Minibinder design against a Demequina MarR family regulator

The target is a MarR family winged helix-turn-helix transcriptional regulator from Demequina.

Target sequence: METERRTALEQLLAQSHRVTRIAAAATGSATPSSHRSVLALLARDGDHRVGEIAAELRLTQPGATQVVTALAEEGLVERCADPDDGRATRVSITPAGRTSVDHWRRDLSDALSPMLGELDDDDWAAIARTAALLASIDRSPR

Starting binder sequence: SQLKSLRFVLEKLEDKAKKMSDQEIREFVQQYFPGAEFPDFDEFLDLMVETVREVAANFPDPEAAVEEGLNYLIYVLKLEFGIDVSQ

All structures and binding effects described here are computed predictions, and none is a laboratory measurement.

If S21T is made in the first round, the binder is predicted to bind better. Neither serine nor threonine at this loop position makes a steady contact with the target, so the contacts do not explain the gain. S21T enters the parent sequence, the best design so far and the basis for the next round.

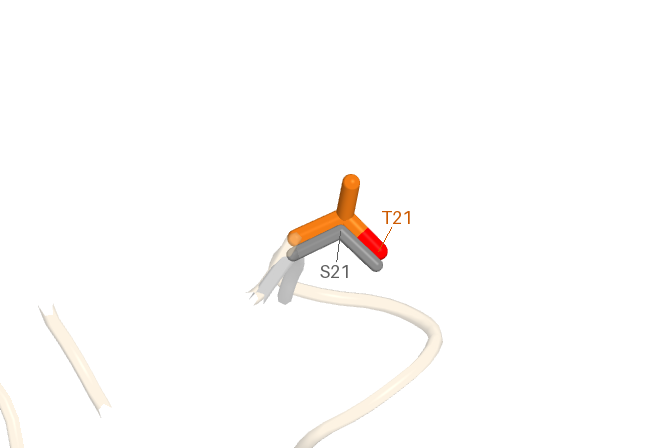
S21T, with no target residue near enough to draw; close-ups show old side chains in gray, new ones in orange and target residues in blue. Dashes in these pictures mark polar contacts in a single prediction; the description keeps to bonds found in a majority of the models.

The binder bearing P60V+E68L+V76I+E80D is predicted to underperform the parent sequence by far, and has no reliable placement on the target. In the parent's helix 4, E68 hydrogen-bonds to target T60, while E80 hydrogen-bonds to target H17 and forms a salt bridge with R21. Leucine cannot make such bonds, and aspartate may fall short. Binder P60 and V76 only graze the target, so the glutamates are the likelier causes.

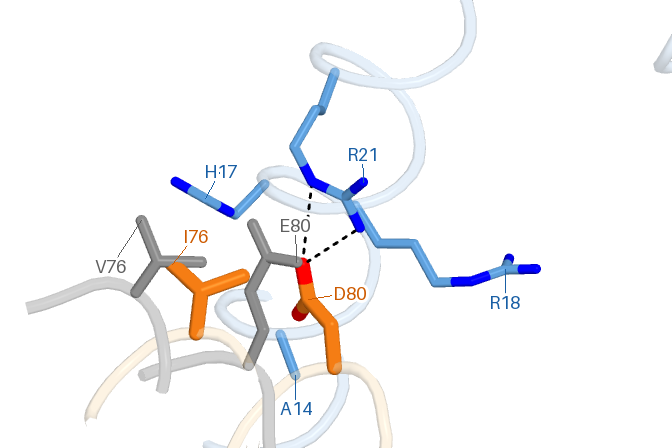
E80D and V76I near target A14, H17, R18 and R21.

As for E54H+E68N+Y75W+E80W, predicted binding ends up far worse, with no dependable bound structure. Binder E54, in helix 3, loses the carboxylate that hydrogen-bonds to target S33 and S34, and the acids at 68 and 80 go too. Tryptophan also adds bulk where binder Y75 rests against target H17 and R58. No single substitution can be blamed.

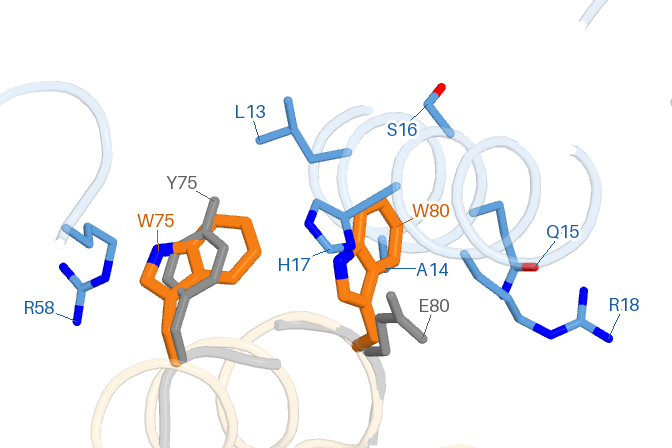
E80W and Y75W laid onto the parent's pose, near target H17, R18 and R58.

If E68F is made alone, the binder is expected to bind far worse, and its position becomes uncertain. Binder E68 lies against target L59 and T60 and hydrogen-bonds to both the backbone and side chain of T60. Phenylalanine offers a greasy surface but no polar atoms, which suggests that this target loop needs a hydrogen-bond acceptor.

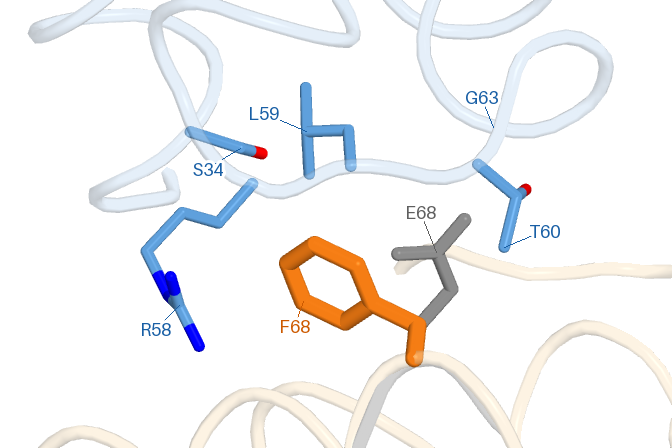
E68F laid onto the parent's pose, near target L59, T60 and G63.

The binder bearing E54D+F59Y+A64V+V76T is predicted to outperform the parent sequence. The shorter D54 keeps the hydrogen bonds to target S33 but gives up those contacts that E54 made with P32 and S34. In the binder's loop, Y59 retains the phenylalanine's contact with target G63, adds Q66 and V67, and hydrogen-bonds to S34, presumably through its new hydroxyl.

In helix 4, V64 reaches target P62 and Q66, where alanine had no steady contact. T76 settles against target H17, which valine only brushed, while binder Y75 loses contact with that histidine. Broader coverage of the target plausibly helps, but the credit belongs to the set, and all four substitutions are carried forward.

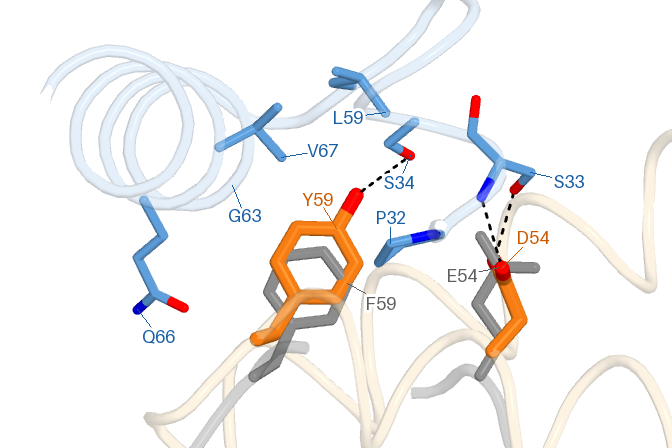
E54D and F59Y near target S33, S34, G63, Q66 and V67.

As for L47I+D54E+L79P+E80K, the binder is predicted to end up far weaker, without a trustworthy pose. Binder L47 leans on target R21, and L79 covers target L13, A14 and H17. Proline probably distorts helix 4, and lysine puts a positive charge beside target arginines. Either could outweigh the milder changes at 47 and 54, though this round cannot separate them.

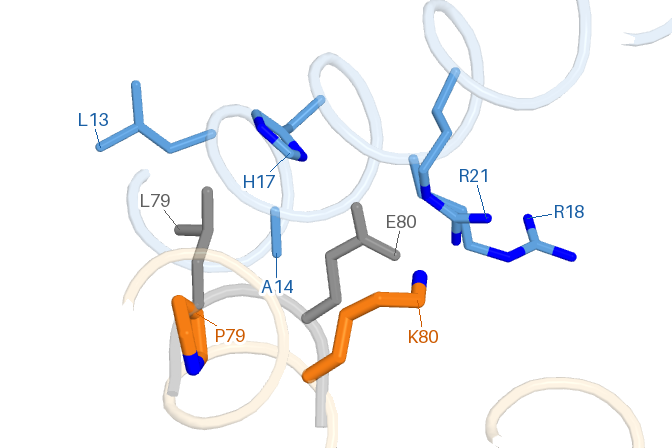
E80K and L79P laid onto the parent's pose, near target L13, A14, H17, R18 and R21.

If E68R is made, predicted binding is far worse and no convincing complex forms. Arginine is long and polar, but it donates hydrogen bonds where the glutamate accepts them from target T60. Together with E68F, this points to a need for the carboxylate itself.

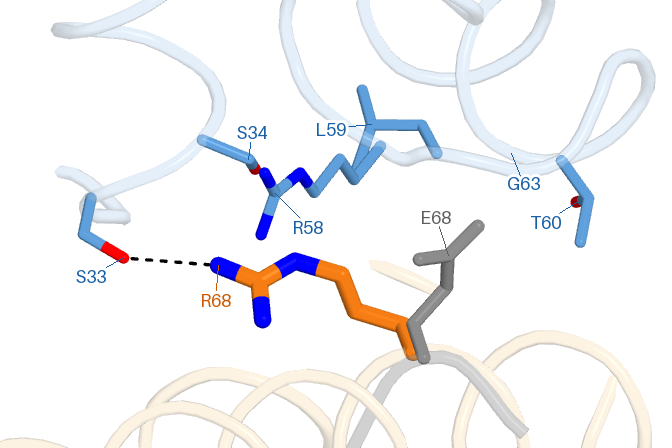
E68R near target R58, L59, T60 and G63.

The binder bearing E50L+V64F+Y72Q+E80H is predicted to fall far below the parent sequence, with its placement unresolved. Binder E50 and E80 both form salt bridges with target R21, and neither replacement is acidic. Phenylalanine may also crowd target P62 and Q66, where valine fits. Binder Y72 has only marginal contact with target H17 and R21, and its part is unclear.

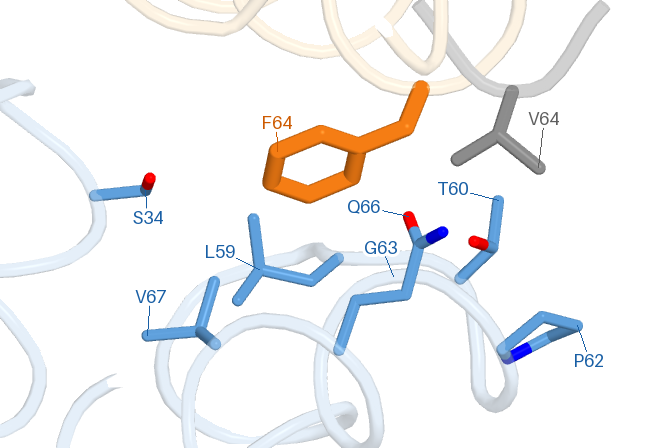
V64F near target P62, G63, Q66 and V67.

As for D61T, the binder is expected to bind about as well as before. The threonine in this binder loop hydrogen-bonds to target Q66, which aspartate only skims, but binder Y59 loses its contact with Q66. The two changes may offset each other, and D61 stays.

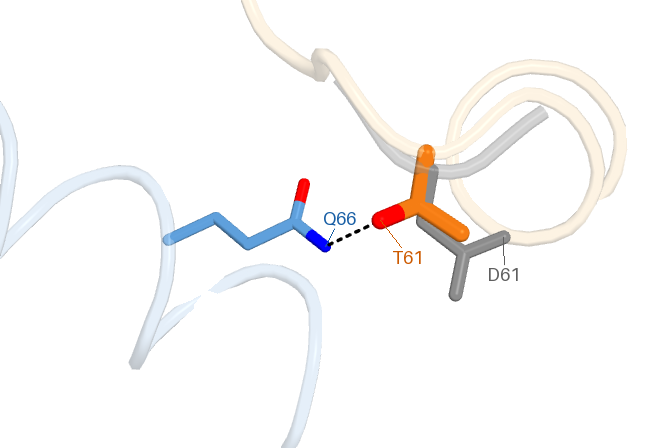
D61T beside target Q66.

If Y59R+E67R+Y75F+L79Y is made, the binder is predicted to bind far worse and cannot be placed reliably. Arginine replaces the ring that lies against target G63, Q66 and V67, and tyrosine enlarges the leucine seated on target L13, A14 and H17. Binder E67 has little contact with target T60, and F75 preserves a ring for target R58. Poor fit at 59 or 79 is plausible, as is an unfavorable gain in positive charge.

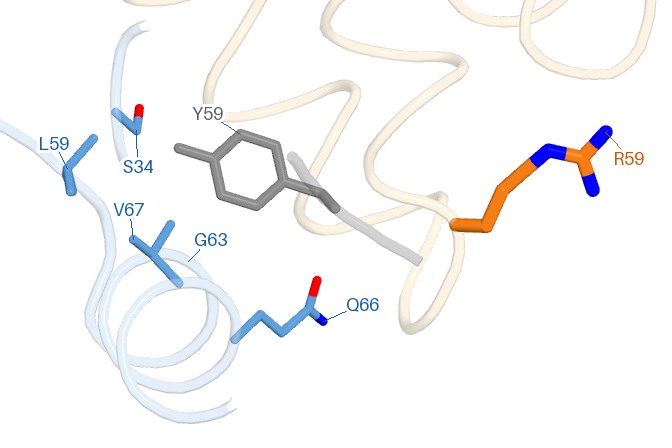
Y59R laid onto the parent's pose, near target S34, G63, Q66 and V67.

The binder bearing N58A is predicted to outperform the parent sequence. Alanine in helix 3 keeps the asparagine's contact with target P32, and binder D54 now touches that proline too. A small, nonpolar, helix-favoring residue may let this stretch sit more snugly. N58A is carried forward.

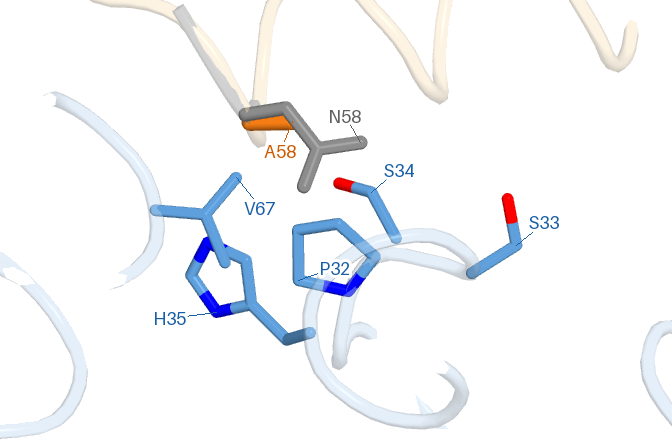
N58A near target P32, S33 and S34.

As for E80K on its own, predicted binding ends up far worse, with no credible pose. In the parent, E80 hydrogen-bonds to target H17 and the backbone of R18, and pairs with R21. Lysine removes that acceptor and probably repels the arginines, so charge reversal here appears sufficient to disrupt the interface.

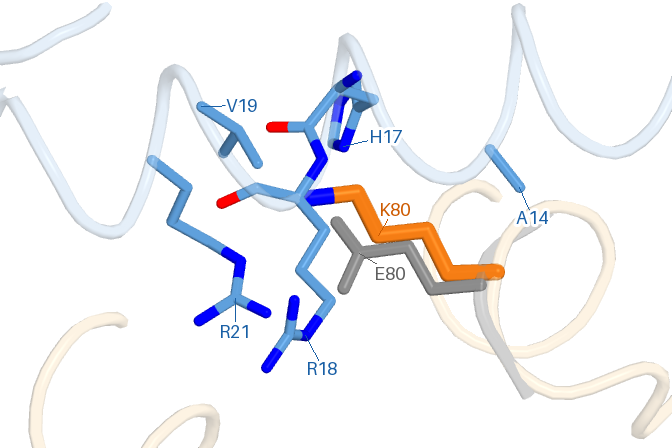
E80K laid onto the parent's pose, near target H17, R18 and R21.

If D54E+Y59H+E67I+Y75H is made, the binder is expected to bind far worse, and its docking is uncertain. Smaller, more polar histidines replace the tyrosines that meet target S34, G63 and V67 from position 59 and target R58 from position 75. That lost surface is a reasonable suspect, since the starting binder accommodates E54 and binder E67 hardly engages the target.

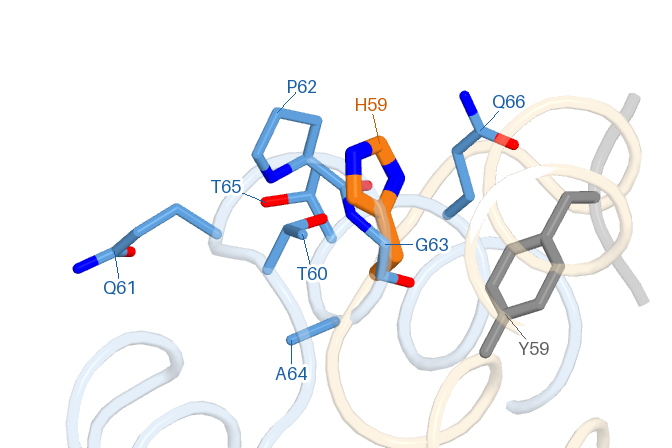
Y59H laid onto the parent's pose, near target P62, G63 and Q66.

The binder bearing D54H+V64A+E68K+Y75F is predicted to trail the parent sequence by a wide margin, with no settled pose. It gives up the acids that bond to target S33 and T60, and trims the valine that reaches target P62 and Q66. Given E68R, the lysine could be enough to explain this, leaving the effects of the others unknown.

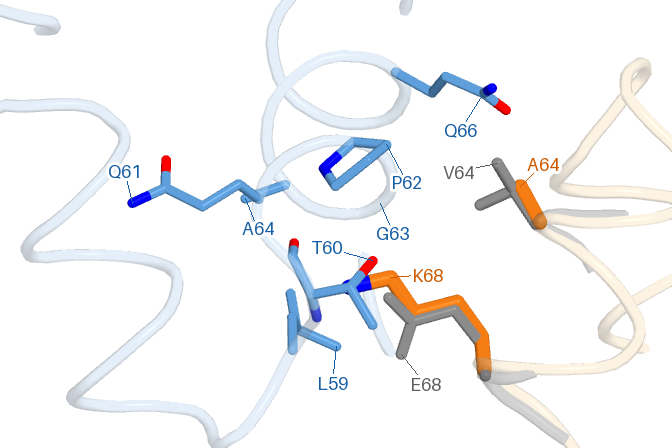
E68K and V64A laid onto the parent's pose, near target T60, P62 and Q66.

As for E50Y, predicted binding stays about the same. The salt bridge from helix 3 to target R21 gives way to tyrosine lying against the arginine, and binder D54 gains contact with target S33. The ring may compensate for the lost charge, particularly with binder E80 still paired to R21. E50 is retained.

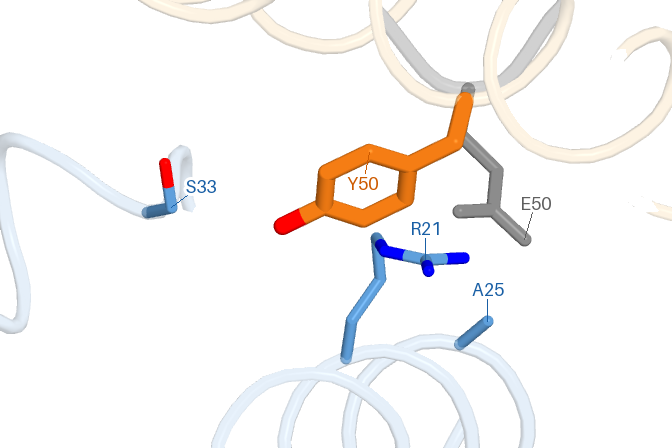
E50Y near target R21, A25 and S33.

If E80P is made, the binder is predicted to bind worse, although it keeps a pose. Proline only grazes target A14 and makes none of the glutamate's bonds to H17, R18 or R21. Binder L79 also loses target A14, while D54 gains contact with S33. The smaller penalty than with lysine suggests that losing the acid is costly and reversing its charge costlier.

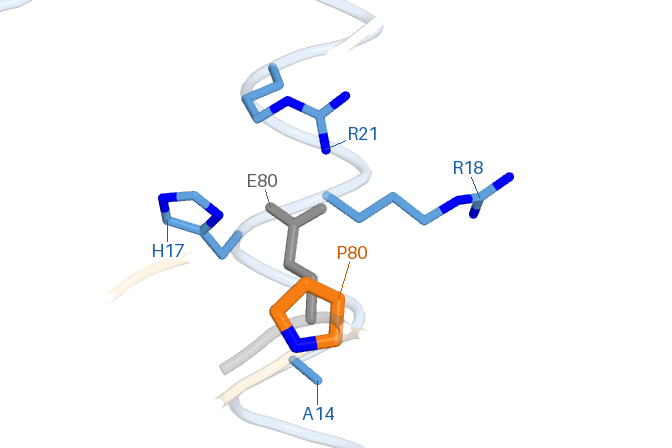
E80P near target A14, H17, R18 and R21.

The best design overall carries S21T+E54D+N58A+F59Y+A64V+V76T. It is predicted to bind far better than the starting binder, and its interface is modelled with confidence.

Final binder sequence: SQLKSLRFVLEKLEDKAKKMTDQEIREFVQQYFPGAEFPDFDEFLDLMVETVRDVAAAYPDPEVAVEEGLNYLIYTLKLEFGIDVSQ

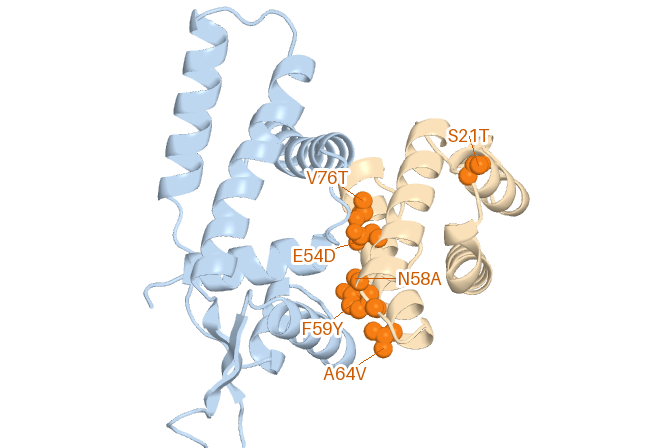
The final complex, with the target in pale blue, the binder in pale orange and side chains that differ from the start as orange spheres.

The predictions favor glutamates at binder positions 68 and 80, the first accepting hydrogen bonds from target T60 and the second engaging target H17, R18 and R21. These have the clearest support from single substitutions. Binder E43 and E50 add salt bridges to target R18 and R21, although position 50 accepts tyrosine, just as position 61 accepts threonine.

Against target P32, the predictions favor alanine at binder position 58. They also favor, as a group, D54 bonding to target S33, Y59 spanning S34, G63 and V67, V64 against P62 and Q66, and T76 against H17. Binder L47, Y75 and L79 supply nonpolar contact, but are never varied alone. The changes to avoid are a positive or aromatic side chain at 68, lysine or proline at 80, and combinations that sacrifice either glutamate.